Engineer: The target is the Methylated-DNA-[protein]-cysteine S-methyltransferase DNA binding domain-containing protein from Agaricomycotina.

Target sequence: MGDVADLTAKTYELVRLIPLGMVTTYDTPVALLRAGHIAKLAGYPNYSRHVGNALKSLPPTSEIPWQRVISSKGLISPRGDQGQGVARQKDRLEQEGVEVETLAGTGGERVDLRRWGWFPEEVPEAVT

Starting minibinder: NLSEKERRERRKELIREFQLAQYRASKSNDEDIDRVVEVLDLLIKEFPESPDRATYERIKKLYLERKAAQ

Predicted complex (target, then binder):
Amino acid sequence: MGDVADLTAKTYELVRLIPLGMVTTYDTPVALLRAGHIAKLAGYPNYSRHVGNALKSLPPTSEIPWQRVISSKGLISPRGDQGQGVARQKDRLEQEGVEVETLAGTGGERVDLRRWGWFPEEVPEAVT
Amino acid sequence: NLSEKERRERRKELIREFQLAQYRASKSNDEDIDRVVEVLDLLIKEFPESPDRATYERIKKLYLERKAAQ
Repeated sequence: MGDVADLTAKTYELVRLIPLGMVTTYDTPVALLRAGHIAKLAGYPNYSRHVGNALKSLPPTSEIPWQRVISSKGLISPRGDQGQGVARQKDRLEQEGVEVETLAGTGGERVDLRRWGWFPEEVPEAVT
Repeated sequence: NLSEKERRERRKELIREFQLAQYRASKSNDEDIDRVVEVLDLLIKEFPESPDRATYERIKKLYLERKAAQ
């Protein structure tokens, strides 16, 4: 539990590195943390799910840019609230100039990760 | 050869400075957008052939719009 709180705090700081007008996936904070925190992450094999839960727990007014994190398929993740969370995240991304495509039927809302994706090889040591 | 190595190191330096500047801007109520724009201008000027050039210009425009809205 103490290790997950430490990893969560680092995850929020890594999310701050996502540039305005770009997105990344729930896997990116895990990949960036793994370089320095392999032993801690070994206890949490589904840490990317925890990233999603940690971001959803933020108040909507948070300065952490939670809206910039989406699934590895490029989909805005549903929140079980009849689409309200998806609509809110879409609106935030569109305000940042990110194009969001509404898929047919119940396909959801998609961002083209090739165009809008941020997947750095390394980040400043001060953040991790 | 030496010039190529120095250019690669310079680009890495500017990318790191952009990441730091963007990070600091994300933490302030009064965002320090000027440094973000300055570093992006350096990346665009010094590496005009980069495949990332269009992305840097787009992000610069977004930060300038954000500053104007303050």

Every structure and binding effect here is computed rather than measured.

The first candidate changes binder Gln22 to Leu in helix 1 and Lys27 to Pro in the following loop. What happens?

Analyst: The modelled interface improves, and this becomes the parent sequence. Leu22 gives up glutamine's hydrogen bonds to the backbone of target Arg16 and Leu17, and rests against Leu17 and Pro19. Pro27 meets target Glu63, replacing a salt bridge to Glu13, and binder positions 23, 26 and 27 lose contacts with target Arg16. Meanwhile, binder Ile59 reaches target Pro19, and binder Tyr63 hydrogen-bonds to the backbone of target Leu20. A better nonpolar fit may outweigh the lost polar contacts, but neither mutation can be credited alone.

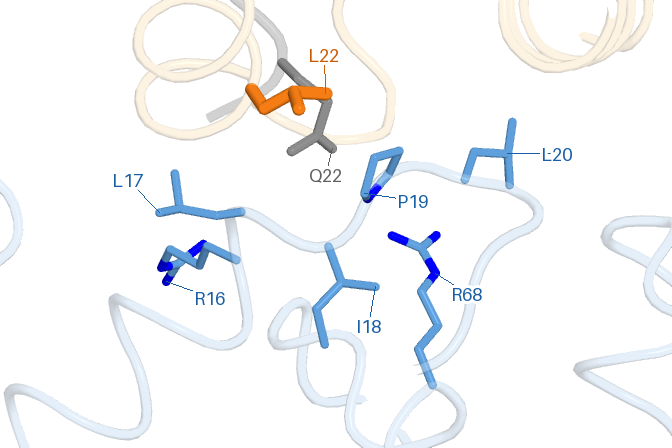
Gln22 to Leu, with the old side chain gray, the new one orange, and target residues including Arg16, Leu17 and Pro19 blue. Only one of the repeated predictions is pictured each time, with dashes for its possible hydrogen bonds; some don't hold up in repeat predictions, and the text doesn't count them.

Engineer: With both carried forward, what about Ser26 to Ile in the binder's loop?

Analyst: The modelled interface deteriorates sharply. Ser26 only grazes target Glu63, yet with isoleucine no reliable binding pose emerges. That faint contact explains little; a bulky, branched side chain may not suit the loop.

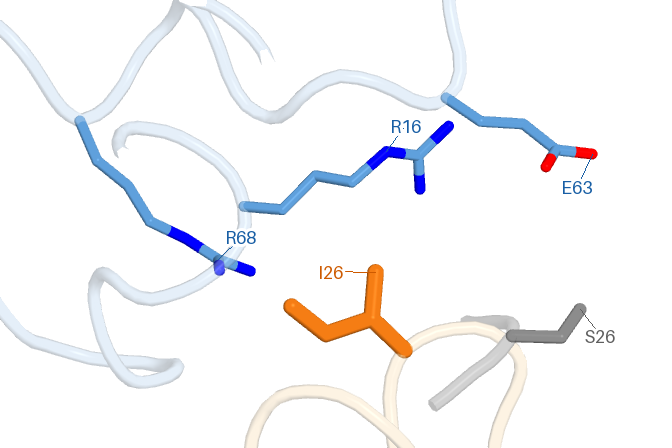
Ser26 to Ile, beside target Arg16, Glu63 and Arg68.

Engineer: And Tyr63 to Phe, in helix 3 of the binder?

Analyst: It causes a large deterioration. Tyr63 lies against target Leu20 and hydrogen-bonds to its backbone, whereas this candidate cannot be placed with confidence. Phenylalanine lacks only the hydroxyl, which suggests that this bond helps anchor the helix.

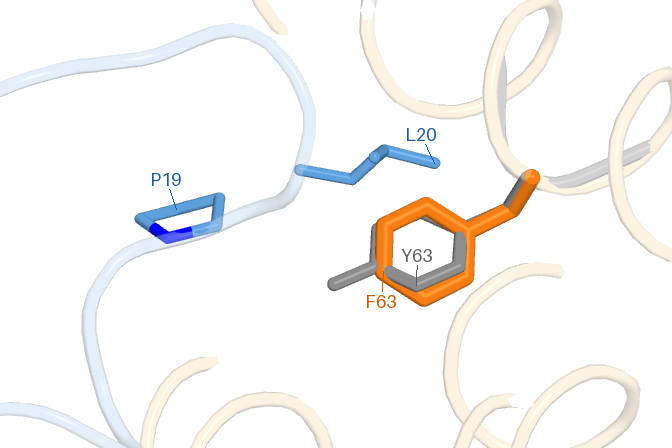
Tyr63 to Phe, overlaid on the parent pose near target Pro19 and Leu20.

Engineer: Suppose the binder takes Phe18 to Lys in helix 1, together with Ser26 to Asn.

Analyst: The modelled interface deteriorates badly, leaving no dependable pose. Phe18 normally covers target Pro19, and a charged lysine is probably a poor substitute for an aromatic ring against proline. The loop mutation near target Glu63 could also contribute.

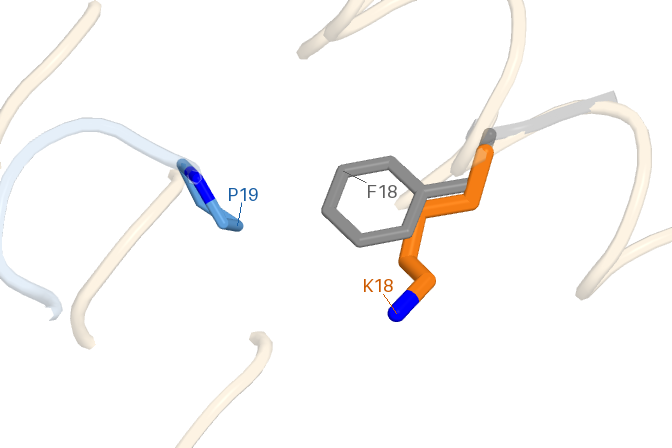
Phe18 to Lys, overlaid on the parent pose beside target Pro19.

Engineer: How does binder Ile59 to Tyr, in helix 3, fare?

Analyst: The deterioration is severe. Ile59 fits against target Pro19 and Met22, but with tyrosine the binder's placement becomes uncertain. I infer that this nonpolar spot has too little room for a long ring with a polar tip.

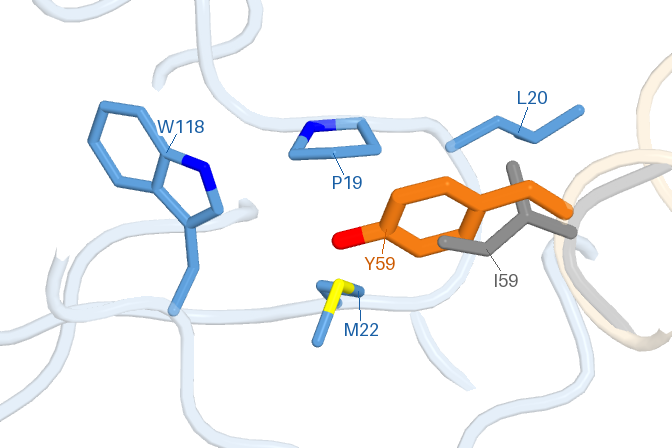
Ile59 to Tyr, superimposed on the parent pose with target Pro19, Leu20, Met22 and Trp118.

Engineer: What comes of pairing Leu22 to Ile with Arg58 to Ile, in binder helices 1 and 3?

Analyst: Together they make the modelled interface deteriorate greatly, with no trustworthy pose. In the parent sequence, Leu22 touches target Leu17 and Pro19, while Arg58 lies along target Trp116 and hydrogen-bonds to the backbone of Gly21. Isoleucine's side chain cannot make that bond, though this pair does not separate the two effects.

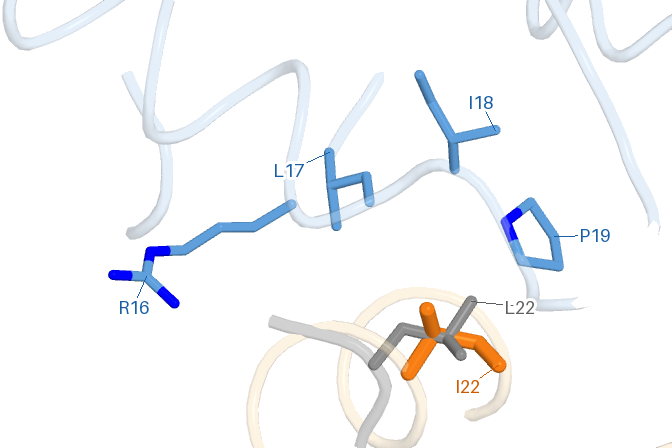
Leu22 to Ile, with target Arg16, Leu17, Ile18 and Pro19.

Engineer: Consider Tyr23 to Phe in binder helix 1, plus Thr55 to Glu in helix 3.

Analyst: The modelled interface deteriorates steeply, and the pose is unresolved. The first mutation removes the hydroxyl that bonds to target Glu13; the second puts a charge where threonine touches the nonpolar target Met22. Either could be costly.

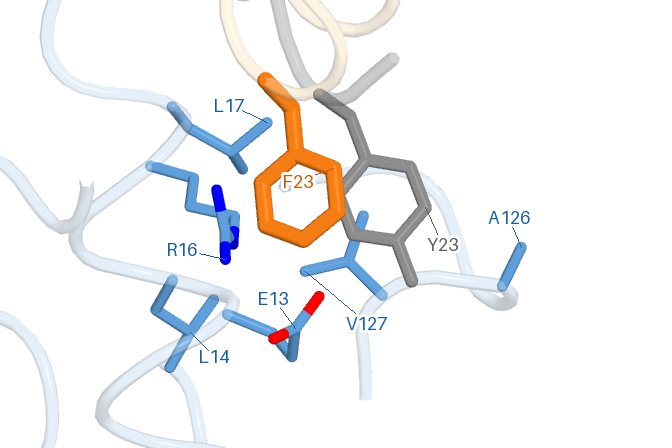
Tyr23 to Phe, laid onto the parent pose near target Glu13, Arg16, Leu17 and Val127.

Engineer: What does Tyr23 to Phe do alone?

Analyst: It also brings a large deterioration. The ring still contacts target Glu13, Leu17 and Val127, and the residue's backbone hydrogen-bonds to target Arg16, but the bond to Glu13 is gone. That points to the hydroxyl as important, and shows that the Thr55 mutation is not needed for a loss.

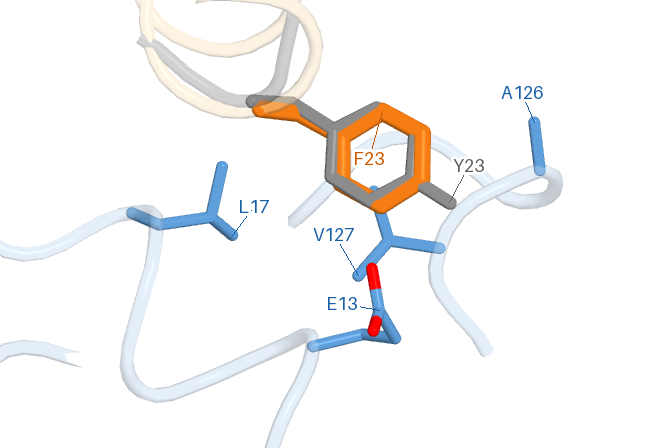
Tyr23 to Phe, among target Glu13, Leu17, Ala126 and Val127.

Engineer: And Leu22 to Ile alone?

Analyst: The modelled interface improves, so Ile22 joins Pro27 in the parent sequence. It touches the same target residues, Leu17 and Pro19, while neighbouring binder Tyr23 regains its packing against target Arg16. Branching closer to the backbone may fit this patch more snugly. The result also implicates Arg58 to Ile in the earlier pair's decline.

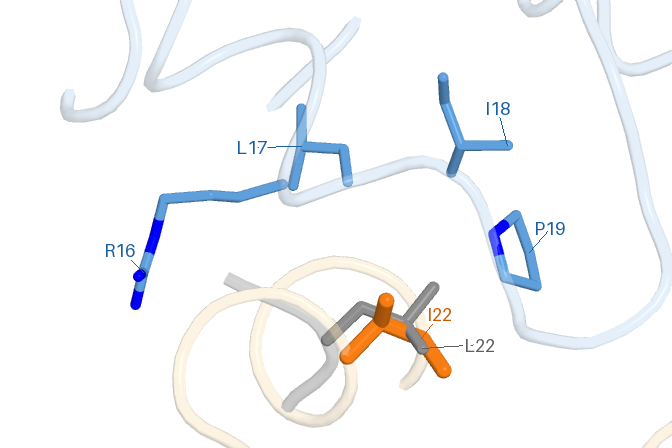
Leu22 to Ile, alongside target Arg16 through Pro19.

Engineer: From that parent sequence, what follows from Gln19 to Leu in helix 1?

Analyst: The modelled interface is essentially unchanged, and Gln19 stays. Leucine loses the hydrogen bond to the backbone of target Glu122, keeps Pro124, and adds Trp118 and Val123. The binder's own Arg16 also reaches target Pro124. The extra packing seems to offset the missing bond.

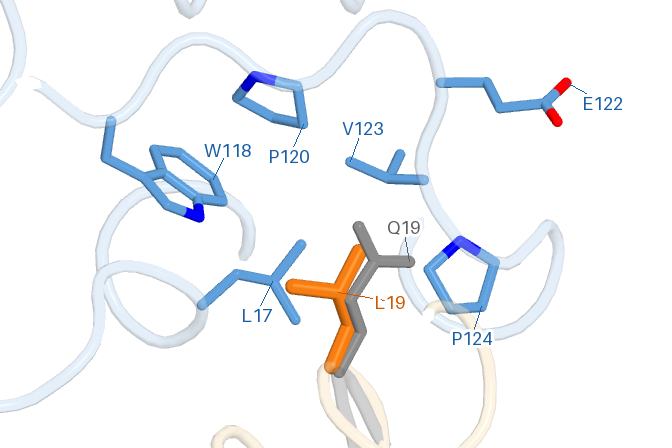
Gln19 to Leu, with target residues including Trp118, Glu122, Val123 and Pro124.

Engineer: How about binder Arg58 to Met?

Analyst: Here the modelled interface deteriorates heavily. Methionine still lies against target Trp116 but drops the hydrogen bond to Gly21, and binder Pro27 parts from target Glu63. A long nonpolar chain apparently cannot replace arginine's charged, hydrogen-donating tip.

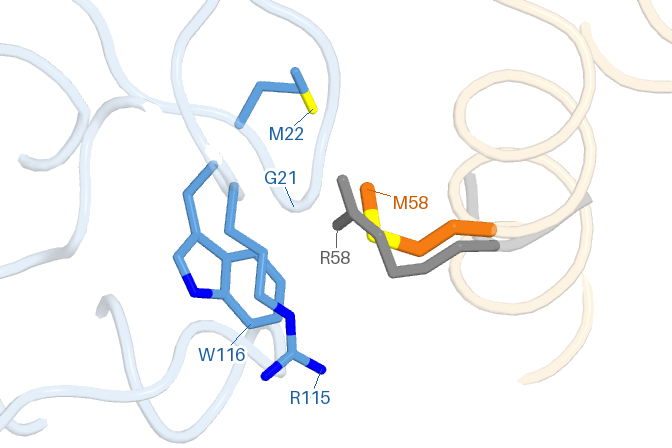
Arg58 to Met, near target Gly21, Met22, Arg115 and Trp116.

Engineer: The next candidate combines binder Ile22 to Phe with Leu62 to Tyr in helix 3.

Analyst: Its modelled interface deteriorates drastically, and no credible pose remains. Aromatic rings replace the smaller side chains that meet target Leu17 and Pro19, from position 22, and target Leu20, from position 62. Crowding is plausible at either site.

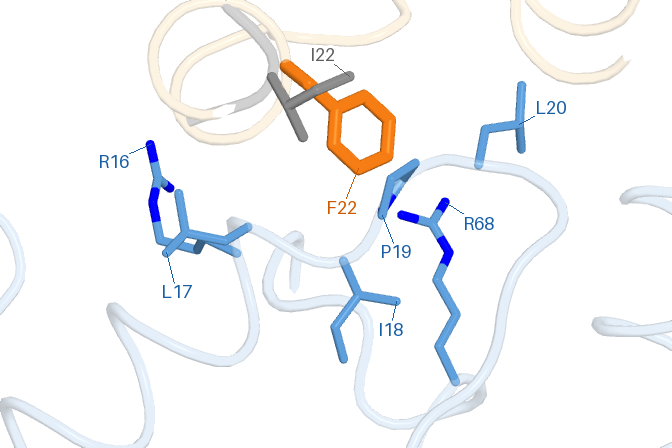
Ile22 to Phe, overlaid on the parent pose near target Leu17, Pro19 and Leu20.

Engineer: What if the binder has Ile22 to Gln and Ile59 to Asn?

Analyst: A major deterioration follows, with the pose left in doubt. Both isoleucines touch target Pro19, so two polar amides probably strip away much of its nonpolar cover. Glutamine does allow a pose in the starting design, but its share of this loss is unknown.

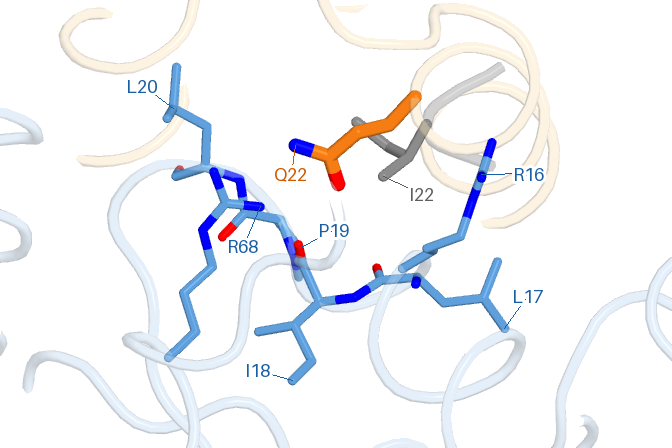
Ile22 to Gln, with target Arg16 through Leu20 and Arg68.

Engineer: What does Ile59 to Tyr do now that the binder carries Ile22?

Analyst: Again the modelled interface deteriorates severely. The fit against target Pro19 and Met22 gives way to an uncertain placement. Tyrosine appears ill-suited whether binder position 22 holds leucine or isoleucine.

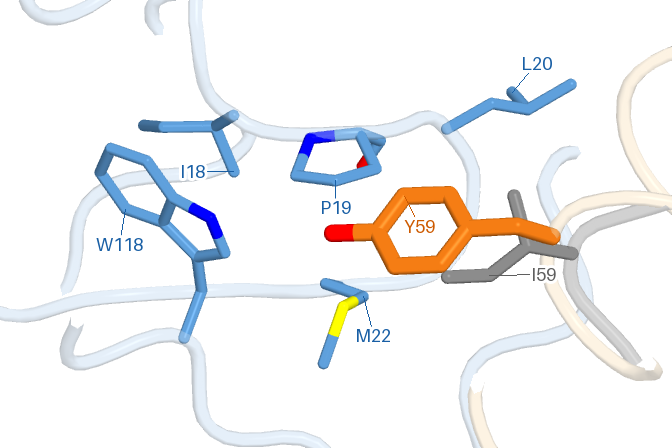
Ile59 to Tyr, laid onto the parent pose near target Pro19, Met22 and Trp118.

Engineer: And binder Leu62 to Lys?

Analyst: That makes the modelled interface deteriorate substantially. Lysine keeps the contact with target Leu20 and adds Gly97, but binder Arg58 moves its hydrogen bond from the backbone of target Gly21 to that of Arg115. Binder Pro27 also leaves target Glu63. The new positive charge, one helical turn from Arg58, may push that arginine aside.

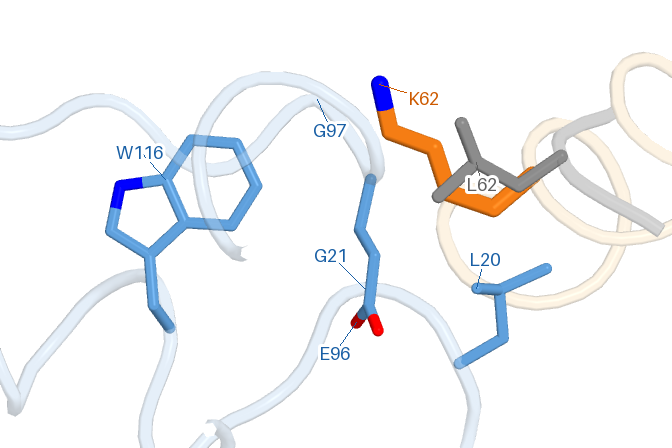
Leu62 to Lys, among target Leu20, Gly21, Glu96, Gly97 and Trp116.

Engineer: Take the binder's own Leu20 to Ile, in helix 1, with Arg58 to Leu.

Analyst: The modelled interface deteriorates by a wide margin. Ile20 no longer holds target Pro124, and Leu58 keeps target Trp116 without bonding to Gly21. Binder Leu62 slides from target Leu20 to Gly21, Tyr23 loses its backbone bond to target Arg16, and Pro27 loses target Glu63. A new salt bridge from binder Arg16 to target Glu125 does not compensate. Both helices seem to shift, and the blame cannot be divided.

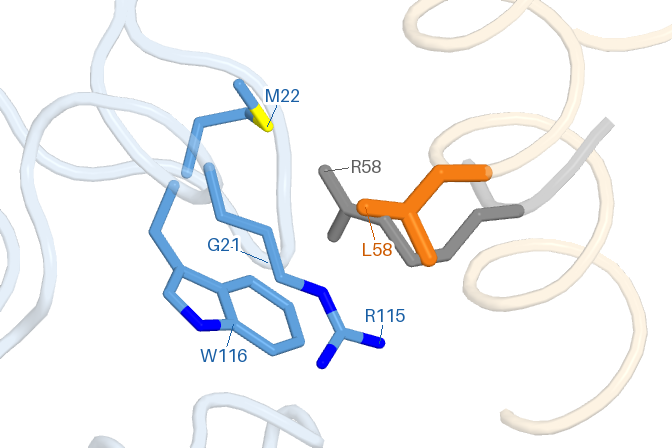
Arg58 to Leu, beside target Gly21, Met22, Arg115 and Trp116.

Engineer: What is the prediction for binder Ile22 to Glu?

Analyst: A sharp deterioration of the modelled interface. Glutamate keeps target Pro19 and hydrogen-bonds to the backbone of target Leu20, but gives up Leu17. Binder Tyr63 loses its own bond to that backbone, while Ile59 and Pro27 separate from target Pro19 and Glu63, respectively. Accommodating a charge on this nonpolar patch probably disturbs the surrounding fit.

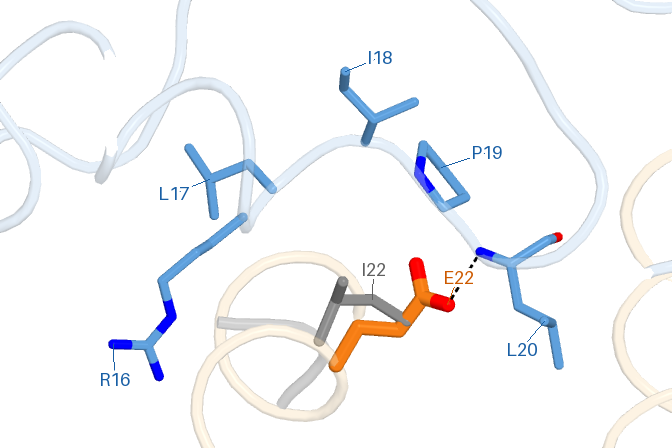
Ile22 to Glu, alongside target Arg16 through Leu20.

Engineer: How do Arg58 to Trp and Arg66 to Met, both in binder helix 3, turn out?

Analyst: The modelled interface deteriorates strongly. Trp58 retains the Gly21 hydrogen bond and the Trp116 contact on the target, and adds Gly97. Met66 stays against target Leu20 while removing a positive charge near target Arg68. Binder Pro27 loses target Glu63, but the contacts hardly explain so large a decline. Keeping the Gly21 bond is evidently no guarantee.

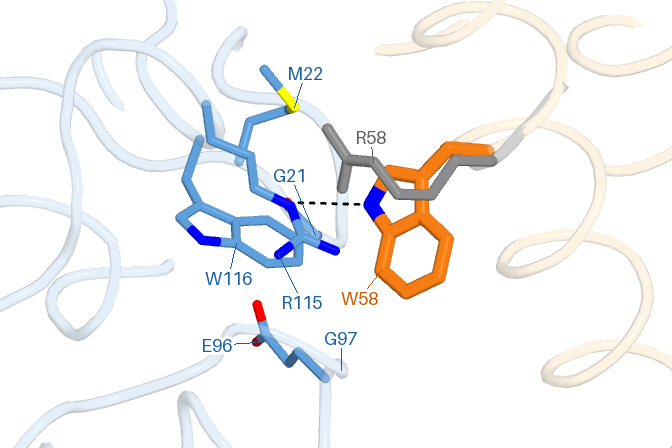
Arg58 to Trp, with target residues including Gly21, Gly97 and Trp116.

Engineer: What about Lys12 to His with Ile22 to Trp, both in binder helix 1?

Analyst: The deterioration is large, and no convincing pose emerges. Lys12 has no lasting contact with the target, whereas Ile22 sits on target Leu17 and Pro19. Tryptophan's bulk is the likelier cause, although an effect of histidine cannot be excluded.

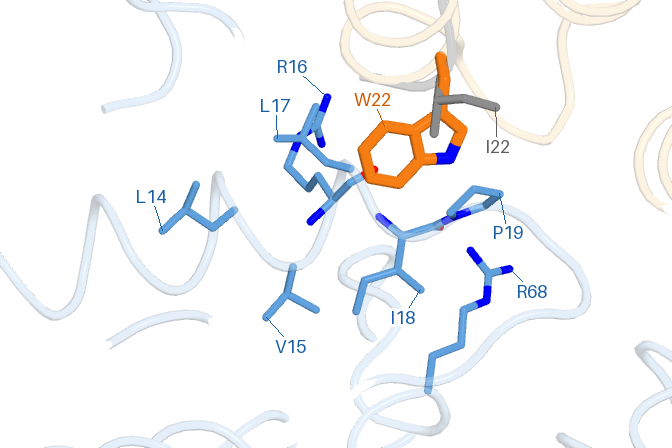
Ile22 to Trp, superimposed on the parent pose near target Arg16, Leu17 and Pro19.

Engineer: Which design comes out best overall?

Analyst: The one carrying Gln22 to Ile and Lys27 to Pro. Its modelled interface improves greatly over the start and is predicted with confidence.

Final sequence: NLSEKERRERRKELIREFQLAIYRASPSNDEDIDRVVEVLDLLIKEFPESPDRATYERIKKLYLERKAAQ

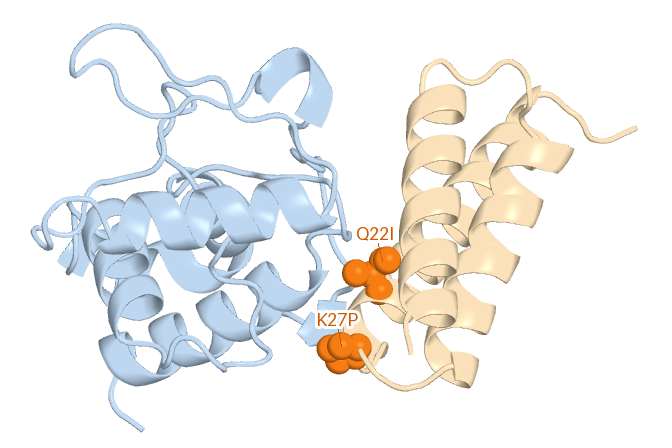
The whole final complex, with the target pale blue, the binder pale orange, and side chains that differ from the start as orange spheres.

Engineer: So what does this target want from a binder?

Analyst: The predictions favor close nonpolar cover over target Leu17, Pro19, Leu20 and Met22, supplied mainly by binder Phe18, Ile22, Ile59 and Leu62. Isoleucine is the best residue tried at position 22. Around that patch, they favor three hydrogen-bonding binder side chains: Tyr23 to target Glu13, Tyr63 to the backbone of target Leu20, and Arg58 to the backbone of target Gly21, beside Trp116. Binder position 19 accepts glutamine or leucine. Pro27 belongs to the favored design, though its separate contribution is unknown.

On the binder, the predictions argue against removing the hydroxyl from Tyr23 or Tyr63, replacing Arg58, or placing glutamate at 22, isoleucine at 26, tyrosine at 59 or lysine at 62. Aromatic rings at 22 also look unfavorable, though they appear only in paired mutations. The favored pattern is compact, uncharged side chains at binder positions 22, 59 and 62, with the tyrosine and arginine anchors intact around them.